The surface covered by this binder is a shallow patch of strands and loops, bordered by a short helix near the end of the chain, on an SH3 domain-containing protein from Streptomyces. The patch mixes aromatic and polar side chains with exposed backbone, so a binder can use both packing and hydrogen bonds. Every structure and every verdict below comes from computation; no binding has been measured.

Target sequence: MRSAIRNAVMTTTATSVLLGGIAAAVTPASAVGSAGCTRNDRNHSVWGPNLEWPAIRTGPGVAYKKKGQLDSAGEFWVECSAKNKYGNRWYYGKSLSSGSYGMKGWVAASWF

Starting binder: SDAARERRARRLRRYAARINENFDVPVPDPSLSFREQVRALKTGLARHPGYADSPLGQDVKRAFLALVAEEEAQ

The predicted pose of the binder on its target:
Amino acid sequence: MRSAIRNAVMTTTATSVLLGGIAAAVTPASAVGSAGCTRNDRNHSVWGPNLEWPAIRTGPGVAYKKKGQLDSAGEFWVECSAKNKYGNRWYYGKSLSSGSYGMKGWVAASWF
Amino acid sequence: SDAARERRARRLRRYAARINENFDVPVPDPSLSFREQVRALKTGLARHPGYADSPLGQDVKRAFLALVAEEEAQ
Repeated sequence: MRSAIRNAVMTTTATSVLLGGIAAAVTPASAVGSAGCTRNDRNHSVWGPNLEWPAIRTGPGVAYKKKGQLDSAGEFWVECSAKNKYGNRWYYGKSLSSGSYGMKGWVAASWF
Repeated sequence: SDAARERRARRLRRYAARINENFDVPVPDPSLSFREQVRALKTGLARHPGYADSPLGQDVKRAFLALVAEEEAQ
């Protein structure tokens, strides 16, 4: 983890702001609901790992805004899923974990 | 030792999931050898600008060095 004031090199990133991919990621992709699913999974729970907080996103991928997260070892109710354009499966459903209870969205299937 | 190998595999899978959800890098085929899975993750990450400076990228670099060193000590 970088914590030193010596991170002044990061202040020269003004050049990268003009050309960096970070600027291209400033506008998240539009939210995708359950209609984005291409596979109907049987409704079931999955549980995330201890000491990890899987993101709940507005769509099936990195380009979509993170809206919340599961708790450590948190339960997610899976309804359906889709593969994104990179071939990565994301589950759509809702959190049953207390910190985000009832929050609907997409969680990377790779956690489970 | 089998226990050490299991711990390394679990840690690698955890990092693979973090990388997948943060950079869209596919999770490696679990039937690949440990080193092949690490290589696949490194290759995928190399295509994403700025990952090396991110907190996750720094954690991944440290973790992969440690995991490989542990395997070589076997």

The starting binder is a 74-residue minibinder, and the first of its three helices does most of the work. Along that helix, binder R14 packs against target P49 and E52, A17 sits on S110 and W111, and R18 forms a salt bridge with E52 while lying against W111. N20 hydrogen-bonds to N88 and S110. The side chain of E21 hydrogen-bonds to W111 and to the backbone of A55, its own backbone hydrogen-bonds to R57, and it packs on W90 and W111. In the loop that follows, the side chain of D24 hydrogen-bonds to N84 and to the backbone of V62, its backbone pairs with N88, and it packs on V62 and Y86. This design is the first baseline.

The first variant carries N20L, N22D and D24E. It alters two of the polar anchors just described, N20 and D24, along with N22, which only grazes target R57 and V62. The variant is predicted to bind far worse, and the baseline stands. The modelling gives no trustworthy placement for the new side chains, so their contacts cannot be read. A likely reason is that leucine cannot replace the hydrogen bonds of N20, while glutamate keeps the charge of D24 but is longer; the trial does not separate the three replacements.

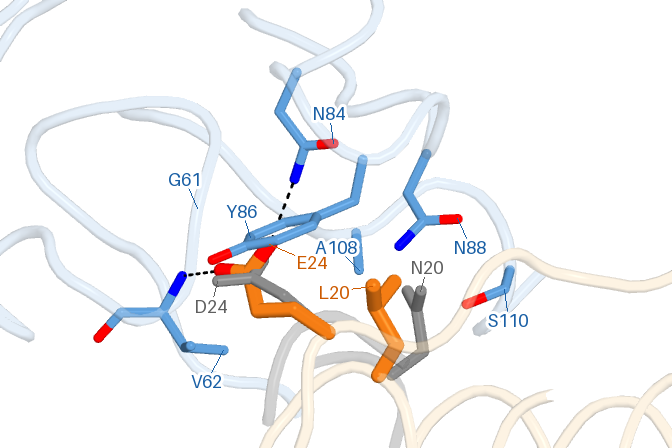
Binder replacements N20L and D24E near target V62, N84, Y86, N88 and S110, with old side chains gray, new ones orange and target residues blue. The close-ups each come from a single predicted structure, whose polar contacts are dashed; only those that persist from model to model count as bonds in the text.

The next variant pairs D2E, near the start of helix 1, with Y51K, in the loop before helix 3. In the baseline neither residue has a lasting contact with the target. The pair is nevertheless predicted to destabilize the complex strongly, and neither replacement is kept. The contacts do not explain this result, and the binding pose is too uncertain to supply new ones.

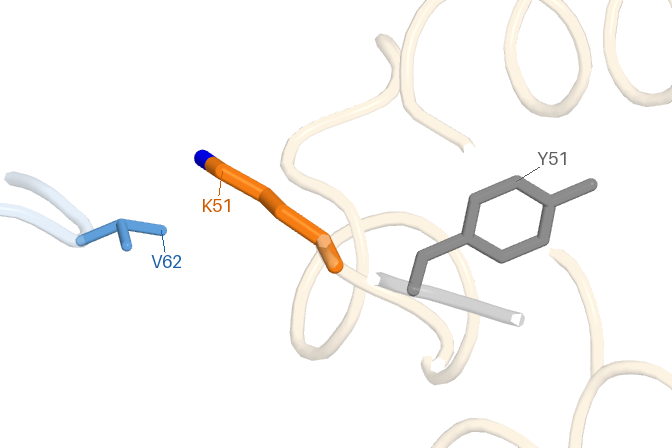
Binder replacement Y51K, laid onto the earlier design's pose, beside target V62.

R14M and P26M come next. R14 packs on target P49 and E52, while P26, in the loop after helix 1, lightly touches Y86 and N88. The variant is predicted to bind worse, a plain loss rather than a large one, and the baseline is unchanged. No dependable contacts emerge for either methionine. Losing a positive charge beside the acidic E52 may contribute, though P26M changes at the same time.

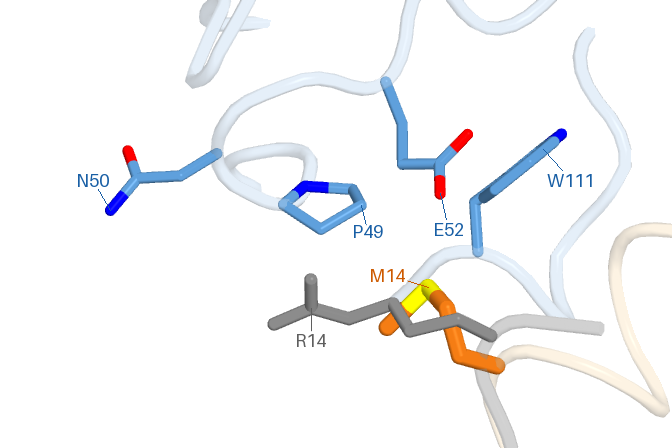
Binder replacement R14M near target P49, N50, E52 and W111.

Another variant combines R18V with E21Y, so it replaces both the partner of target E52 and the residue that bonds to A55, R57 and W111. It is predicted to destabilize the complex severely, and the baseline holds. The new side chains cannot be placed with confidence. Valine has no charge to offer E52, and tyrosine lacks the carboxylate of E21, so either change could plausibly cost binding.

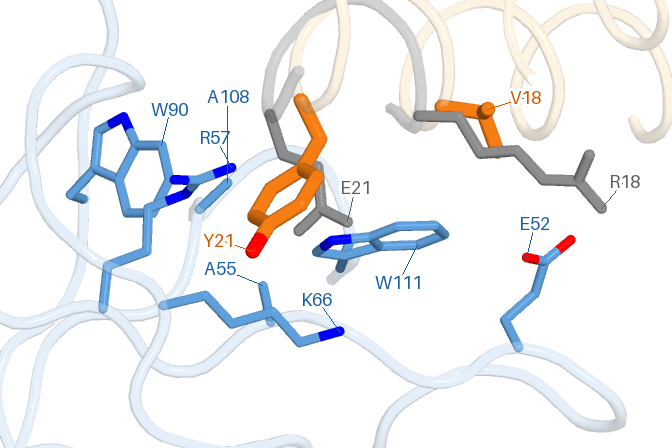
Binder replacements R18V and E21Y, laid onto the earlier design's pose, near target E52, A55, R57, W90 and W111.

The same two positions change again in R18W and E21Y, now joined by F23W. F23, at the end of helix 1, makes only slight contact with target V62. This variant, too, is predicted to bind far worse and is set aside. Its pose is unreliable, but tryptophan at 18 brings aromatic surface near W111 without the charge that pairs with E52, which may be a poor trade.

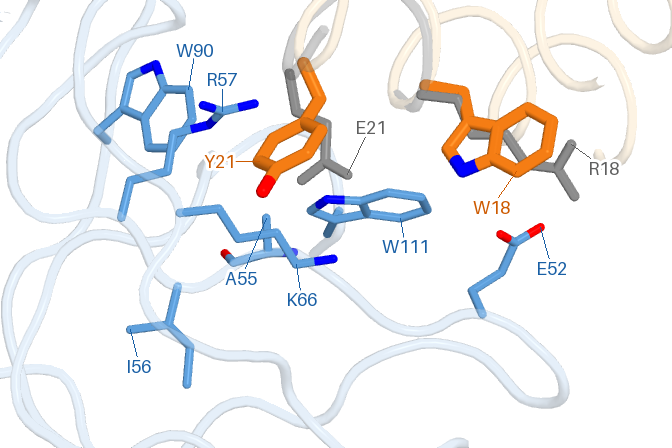
Binder replacements R18W and E21Y, laid onto the earlier design's pose, near target E52, A55, R57, W90 and W111.

A17G, R18Q and P26L follow. A17 fills the space against target S110 and W111, R18 pairs with E52, and P26 brushes Y86 and N88. The prediction is a much weaker complex, and the baseline remains. Again the model does not settle on an interface. Glutamine is polar but uncharged, so the salt bridge would be lost; glycine also removes the small side chain that packs on W111. Which matters more is not resolved.

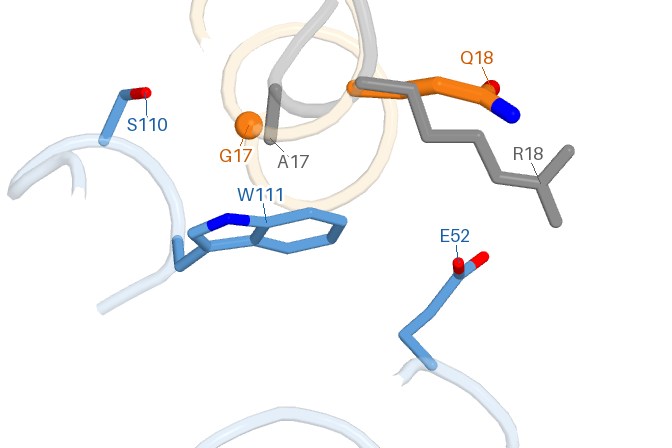
Binder replacements A17G and R18Q near target E52, S110 and W111.

The next variant carries R18M, F23H and D24H. Besides R18 and the lightly placed F23, it alters D24, whose side chain bonds to target N84 and the backbone of V62. The variant is predicted to bind far worse, so none of the three is carried forward. No reliable new contacts are available. Both methionine at 18 and histidine at 24 give up a charge that the baseline uses, a plausible source of the loss.

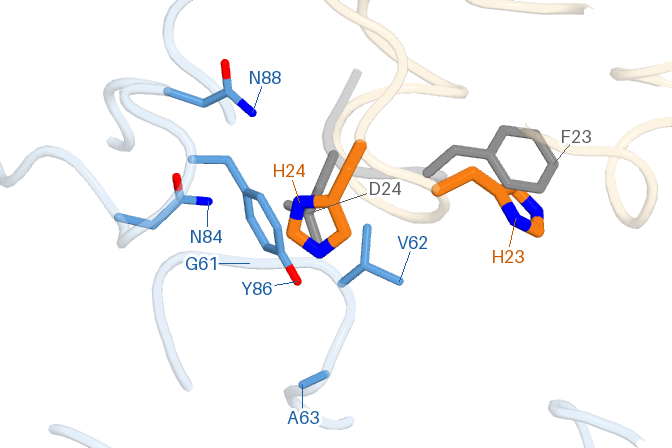
Binder replacements F23H and D24H, laid onto the earlier design's pose, near target V62, N84, Y86 and N88.

D24 changes once more in D24G, accompanied by D53N and Q58R. The latter two sit in the loop before helix 3 and in helix 3 itself, away from any steady target contact. The complex is predicted to be strongly destabilized, and the baseline persists. The variant's interface stays undefined. Glycine has no side chain to bond with N84 or V62, which makes D24G the natural suspect, though not a proven one.

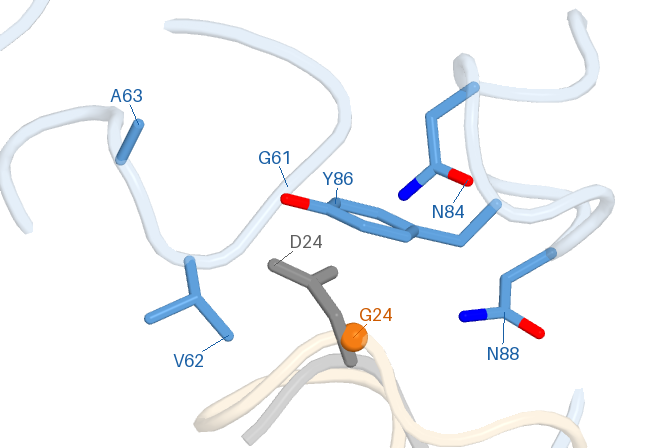
Binder replacement D24G, laid onto the earlier design's pose, near target V62, N84, Y86 and N88.

L56E and K61L both fall in helix 3, where neither original residue makes a steady contact with the target. Together they are predicted to bind better, and both enter the new baseline. Neither new side chain gains a steady contact either, so the interface does not account for the improvement, and the share of each replacement is unknown.

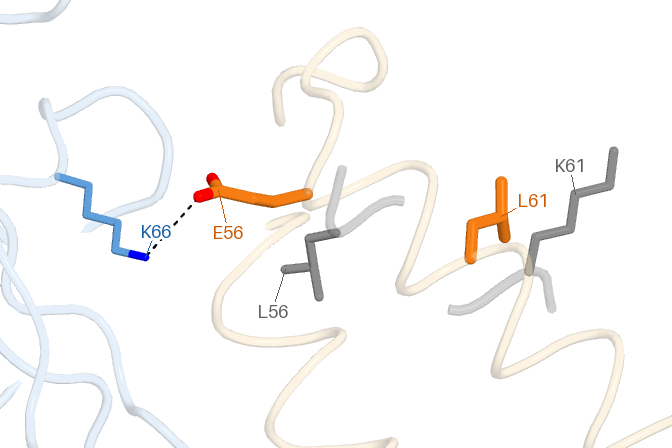
Binder replacements L56E and K61L, with the old binder laid onto the new pose, near target K66.

On this baseline, the next variant makes R18H and P49W. R18 still holds target E52 and packs on W111; the binder's own P49, in the loop after helix 2, has no steady target contact. The variant is predicted to bind far worse and is not adopted. Its pose cannot be trusted. Histidine is aromatic but at most partly charged at neutral pH, so it may be a weak substitute beside E52.

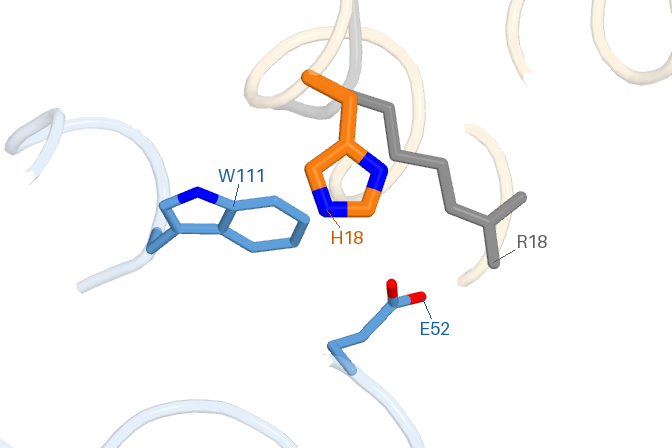
Binder replacement R18H, laid onto the earlier design's pose, near target E52 and W111.

E21L is then tried with E56V, which replaces the newly acquired glutamate of helix 3. E21 bonds to W111 and to the backbone of A55, and packs on both residues; E56 touches nothing steadily. The prediction is a large loss, leaving the baseline as it was. No confident contacts form. Leucine can pack but cannot accept the hydrogen bonds that E21 makes, which probably matters here.

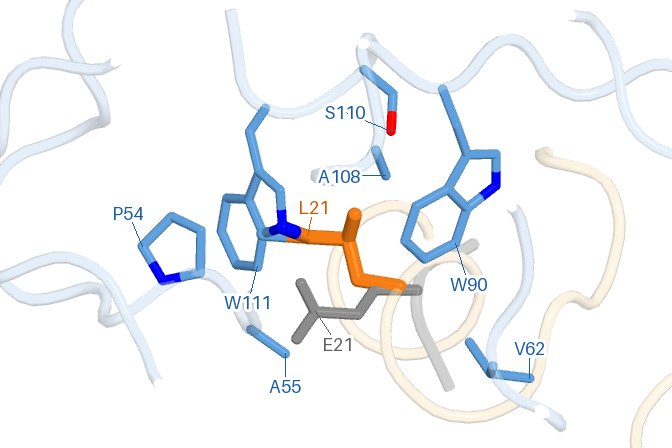
Binder replacement E21L near target A55, W90, A108, S110 and W111.

Three replacements come next: A17F, N20K and E56M. A17 packs on target S110 and W111, N20 hydrogen-bonds to N88 and S110, and E56 lies clear of the target. The variant is predicted to destabilize the complex strongly, and all three are dropped. The binding pose is again unclear. Phenylalanine is much bulkier than alanine and may not fit where A17 packs closely, while lysine adds length and charge at 20.

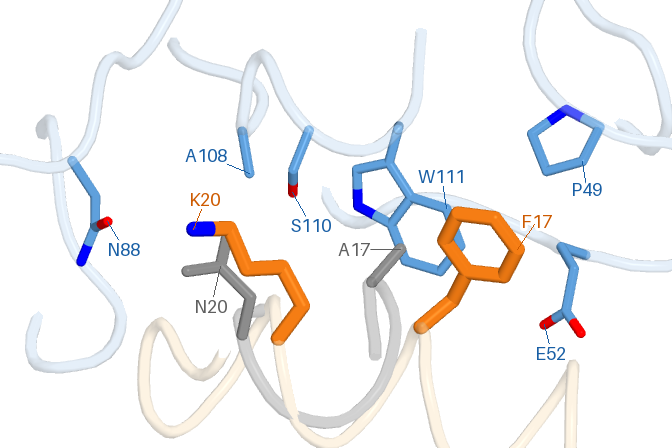
Binder replacements A17F and N20K near target E52, N88, S110 and W111.

A17F returns, this time with P26V, whose original proline only skims target Y86 and N88. The result is predicted to bind far worse, and the baseline does not move. Nothing certain can be said of the new contacts. The size of phenylalanine at 17 remains a reasonable explanation, now without N20K present, but P26V could share the blame.

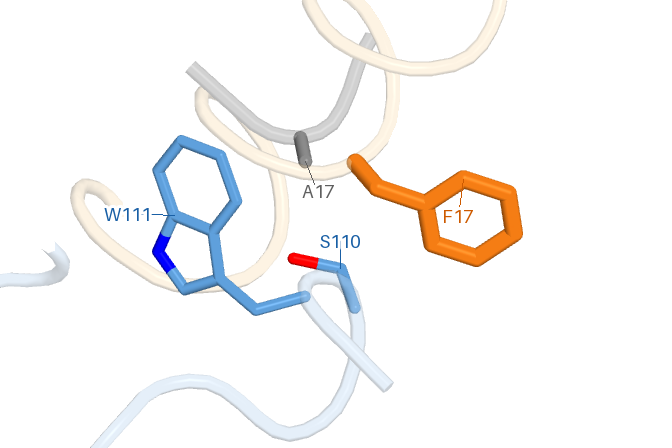
Binder replacement A17F, laid onto the earlier design's pose, near target S110 and W111.

E21A, P49R and Y51R form the next set. E21 keeps its bonds to target A55 and W111, binder P49 has no steady contact, and Y51 now packs on V62 and A63. The complex is predicted to be far less stable, so the set is rejected. The model offers no firm pose. Alanine removes the carboxylate of E21, the likeliest single cost, although the two arginines are not tested apart from it.

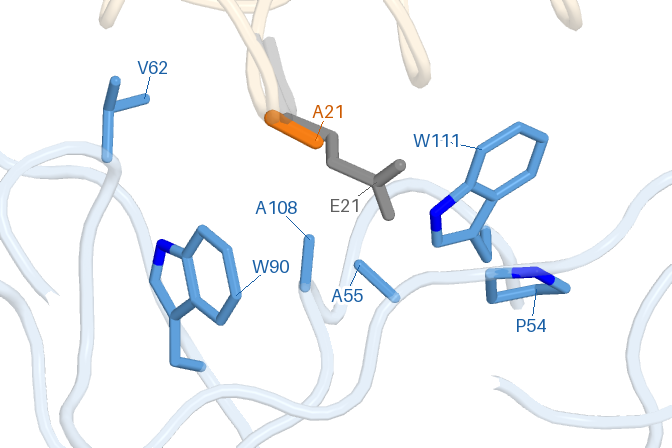
Binder replacement E21A, laid onto the earlier design's pose, near target A55, W90, A108 and W111.

The next variant joins T43D in helix 2, Y51K in the loop before helix 3, and Q58R in helix 3. Only Y51 has a steady target contact, against V62 and A63. The variant is predicted to bind better, and all three replacements join the baseline. K51 still packs on V62 but no longer on A63, while D43 and R58 gain nothing steady. The gain therefore has no clear origin in the contacts.

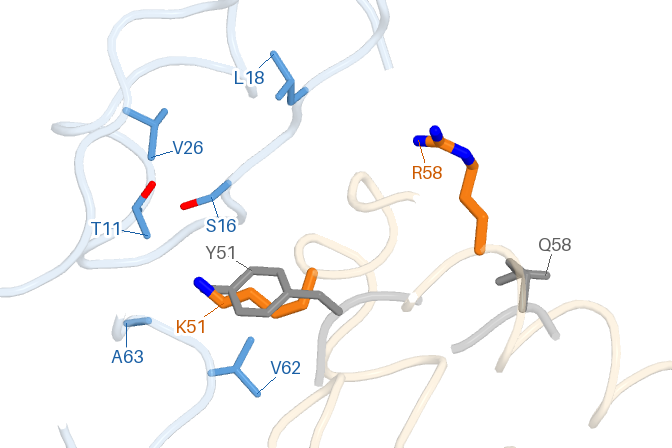
Binder replacements Y51K and Q58R near target V26, V62 and A63.

Y15M, P26I and H48R are then combined. Y15, in helix 1, has no steady target contact, P26 lightly touches Y86 and N88, and H48, in the loop after helix 2, packs on Y86. This variant is predicted to stabilize the complex, and the three replacements are carried forward. I26 keeps the same light touch, M15 adds no contact, and R48 gives up the one with Y86. The contacts do not explain the gain.

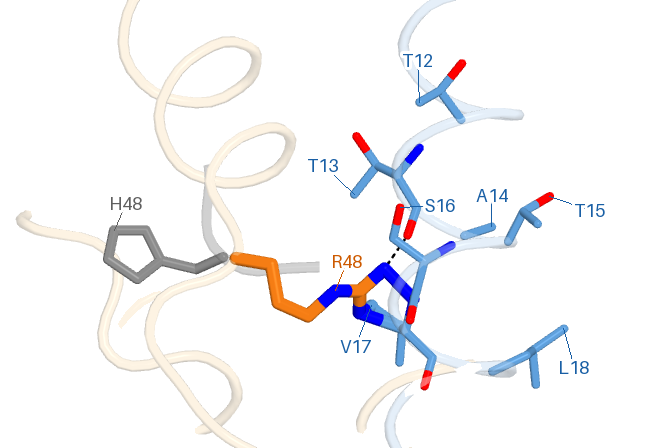
Binder replacement H48R, with the old binder laid onto the new pose, near target T12 to L18.

On the updated baseline come R18L, F23I and L65F. R18 now packs on target W111, without a listed salt bridge to E52; F23 touches V62 faintly, and L65, in helix 3, has no steady contact. The variant is predicted to bind far worse and is discarded. Its side chains find no reliable placement. Leucine lacks the charge and length of arginine, a possible reason, though the other two changes cannot be excluded.

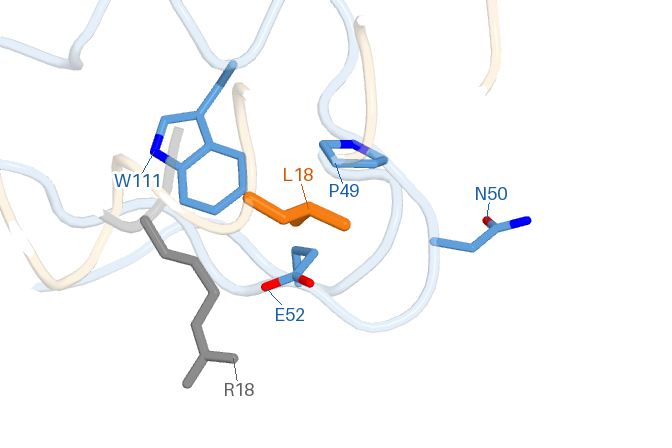
Binder replacement R18L, laid onto the earlier design's pose, near target P49, N50, E52 and W111.

The best design is thus the baseline that gained Y15M, P26I and H48R, on top of L56E, K61L, T43D, Y51K and Q58R.

Final binder: SDAARERRARRLRRMAARINENFDVIVPDPSLSFREQVRALKDGLARRPGKADSPEGRDVLRAFLALVAEEEAQ

It is predicted to bind far better than the starting design, with a confidently modelled interface. The helix 1 anchors are all retained, R14 now also forms a salt bridge with E52, and K51 packs on V62.

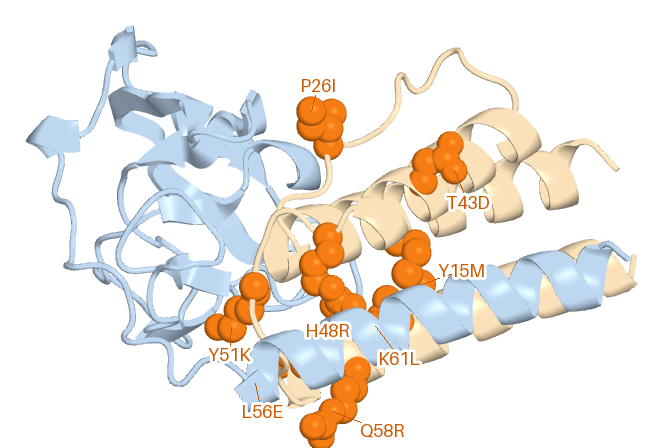
The whole final complex, with the target pale blue, the binder pale orange, and the side chains that differ from the start shown as orange spheres.

What this target wants, as far as the predictions show, is a first helix that keeps its pattern of small, charged and polar residues. They favor a small side chain at 17, against S110 and W111: glycine and phenylalanine both appear in losing sets. They favor arginine at 18, where valine, tryptophan, glutamine, methionine, histidine and leucine all accompany large losses, and a glutamate at 21, where tyrosine, leucine and alanine do the same. Asparagine at 20 and aspartate at 24 look similarly valuable for their hydrogen bonds; even the close relative glutamate fares badly at 24, though in company. Arginine at 14 suits the acidic E52, on the evidence of a single paired trial.

Away from these anchors the predictions are more tolerant, and all the gains arise there, mostly without new contacts. Position 26 shows how much the company matters: isoleucine belongs to a winning set, while methionine, leucine and valine belong to losing ones. Lysine at 51 likewise loses in one set and wins in another. Since every variant changes at least two residues, no single replacement is proven helpful or harmful. The predictions favor keeping the polar and charged anchors of helix 1 and the loop after it, avoiding greasy or bulky substitutes there, and seeking improvement in the residues around them.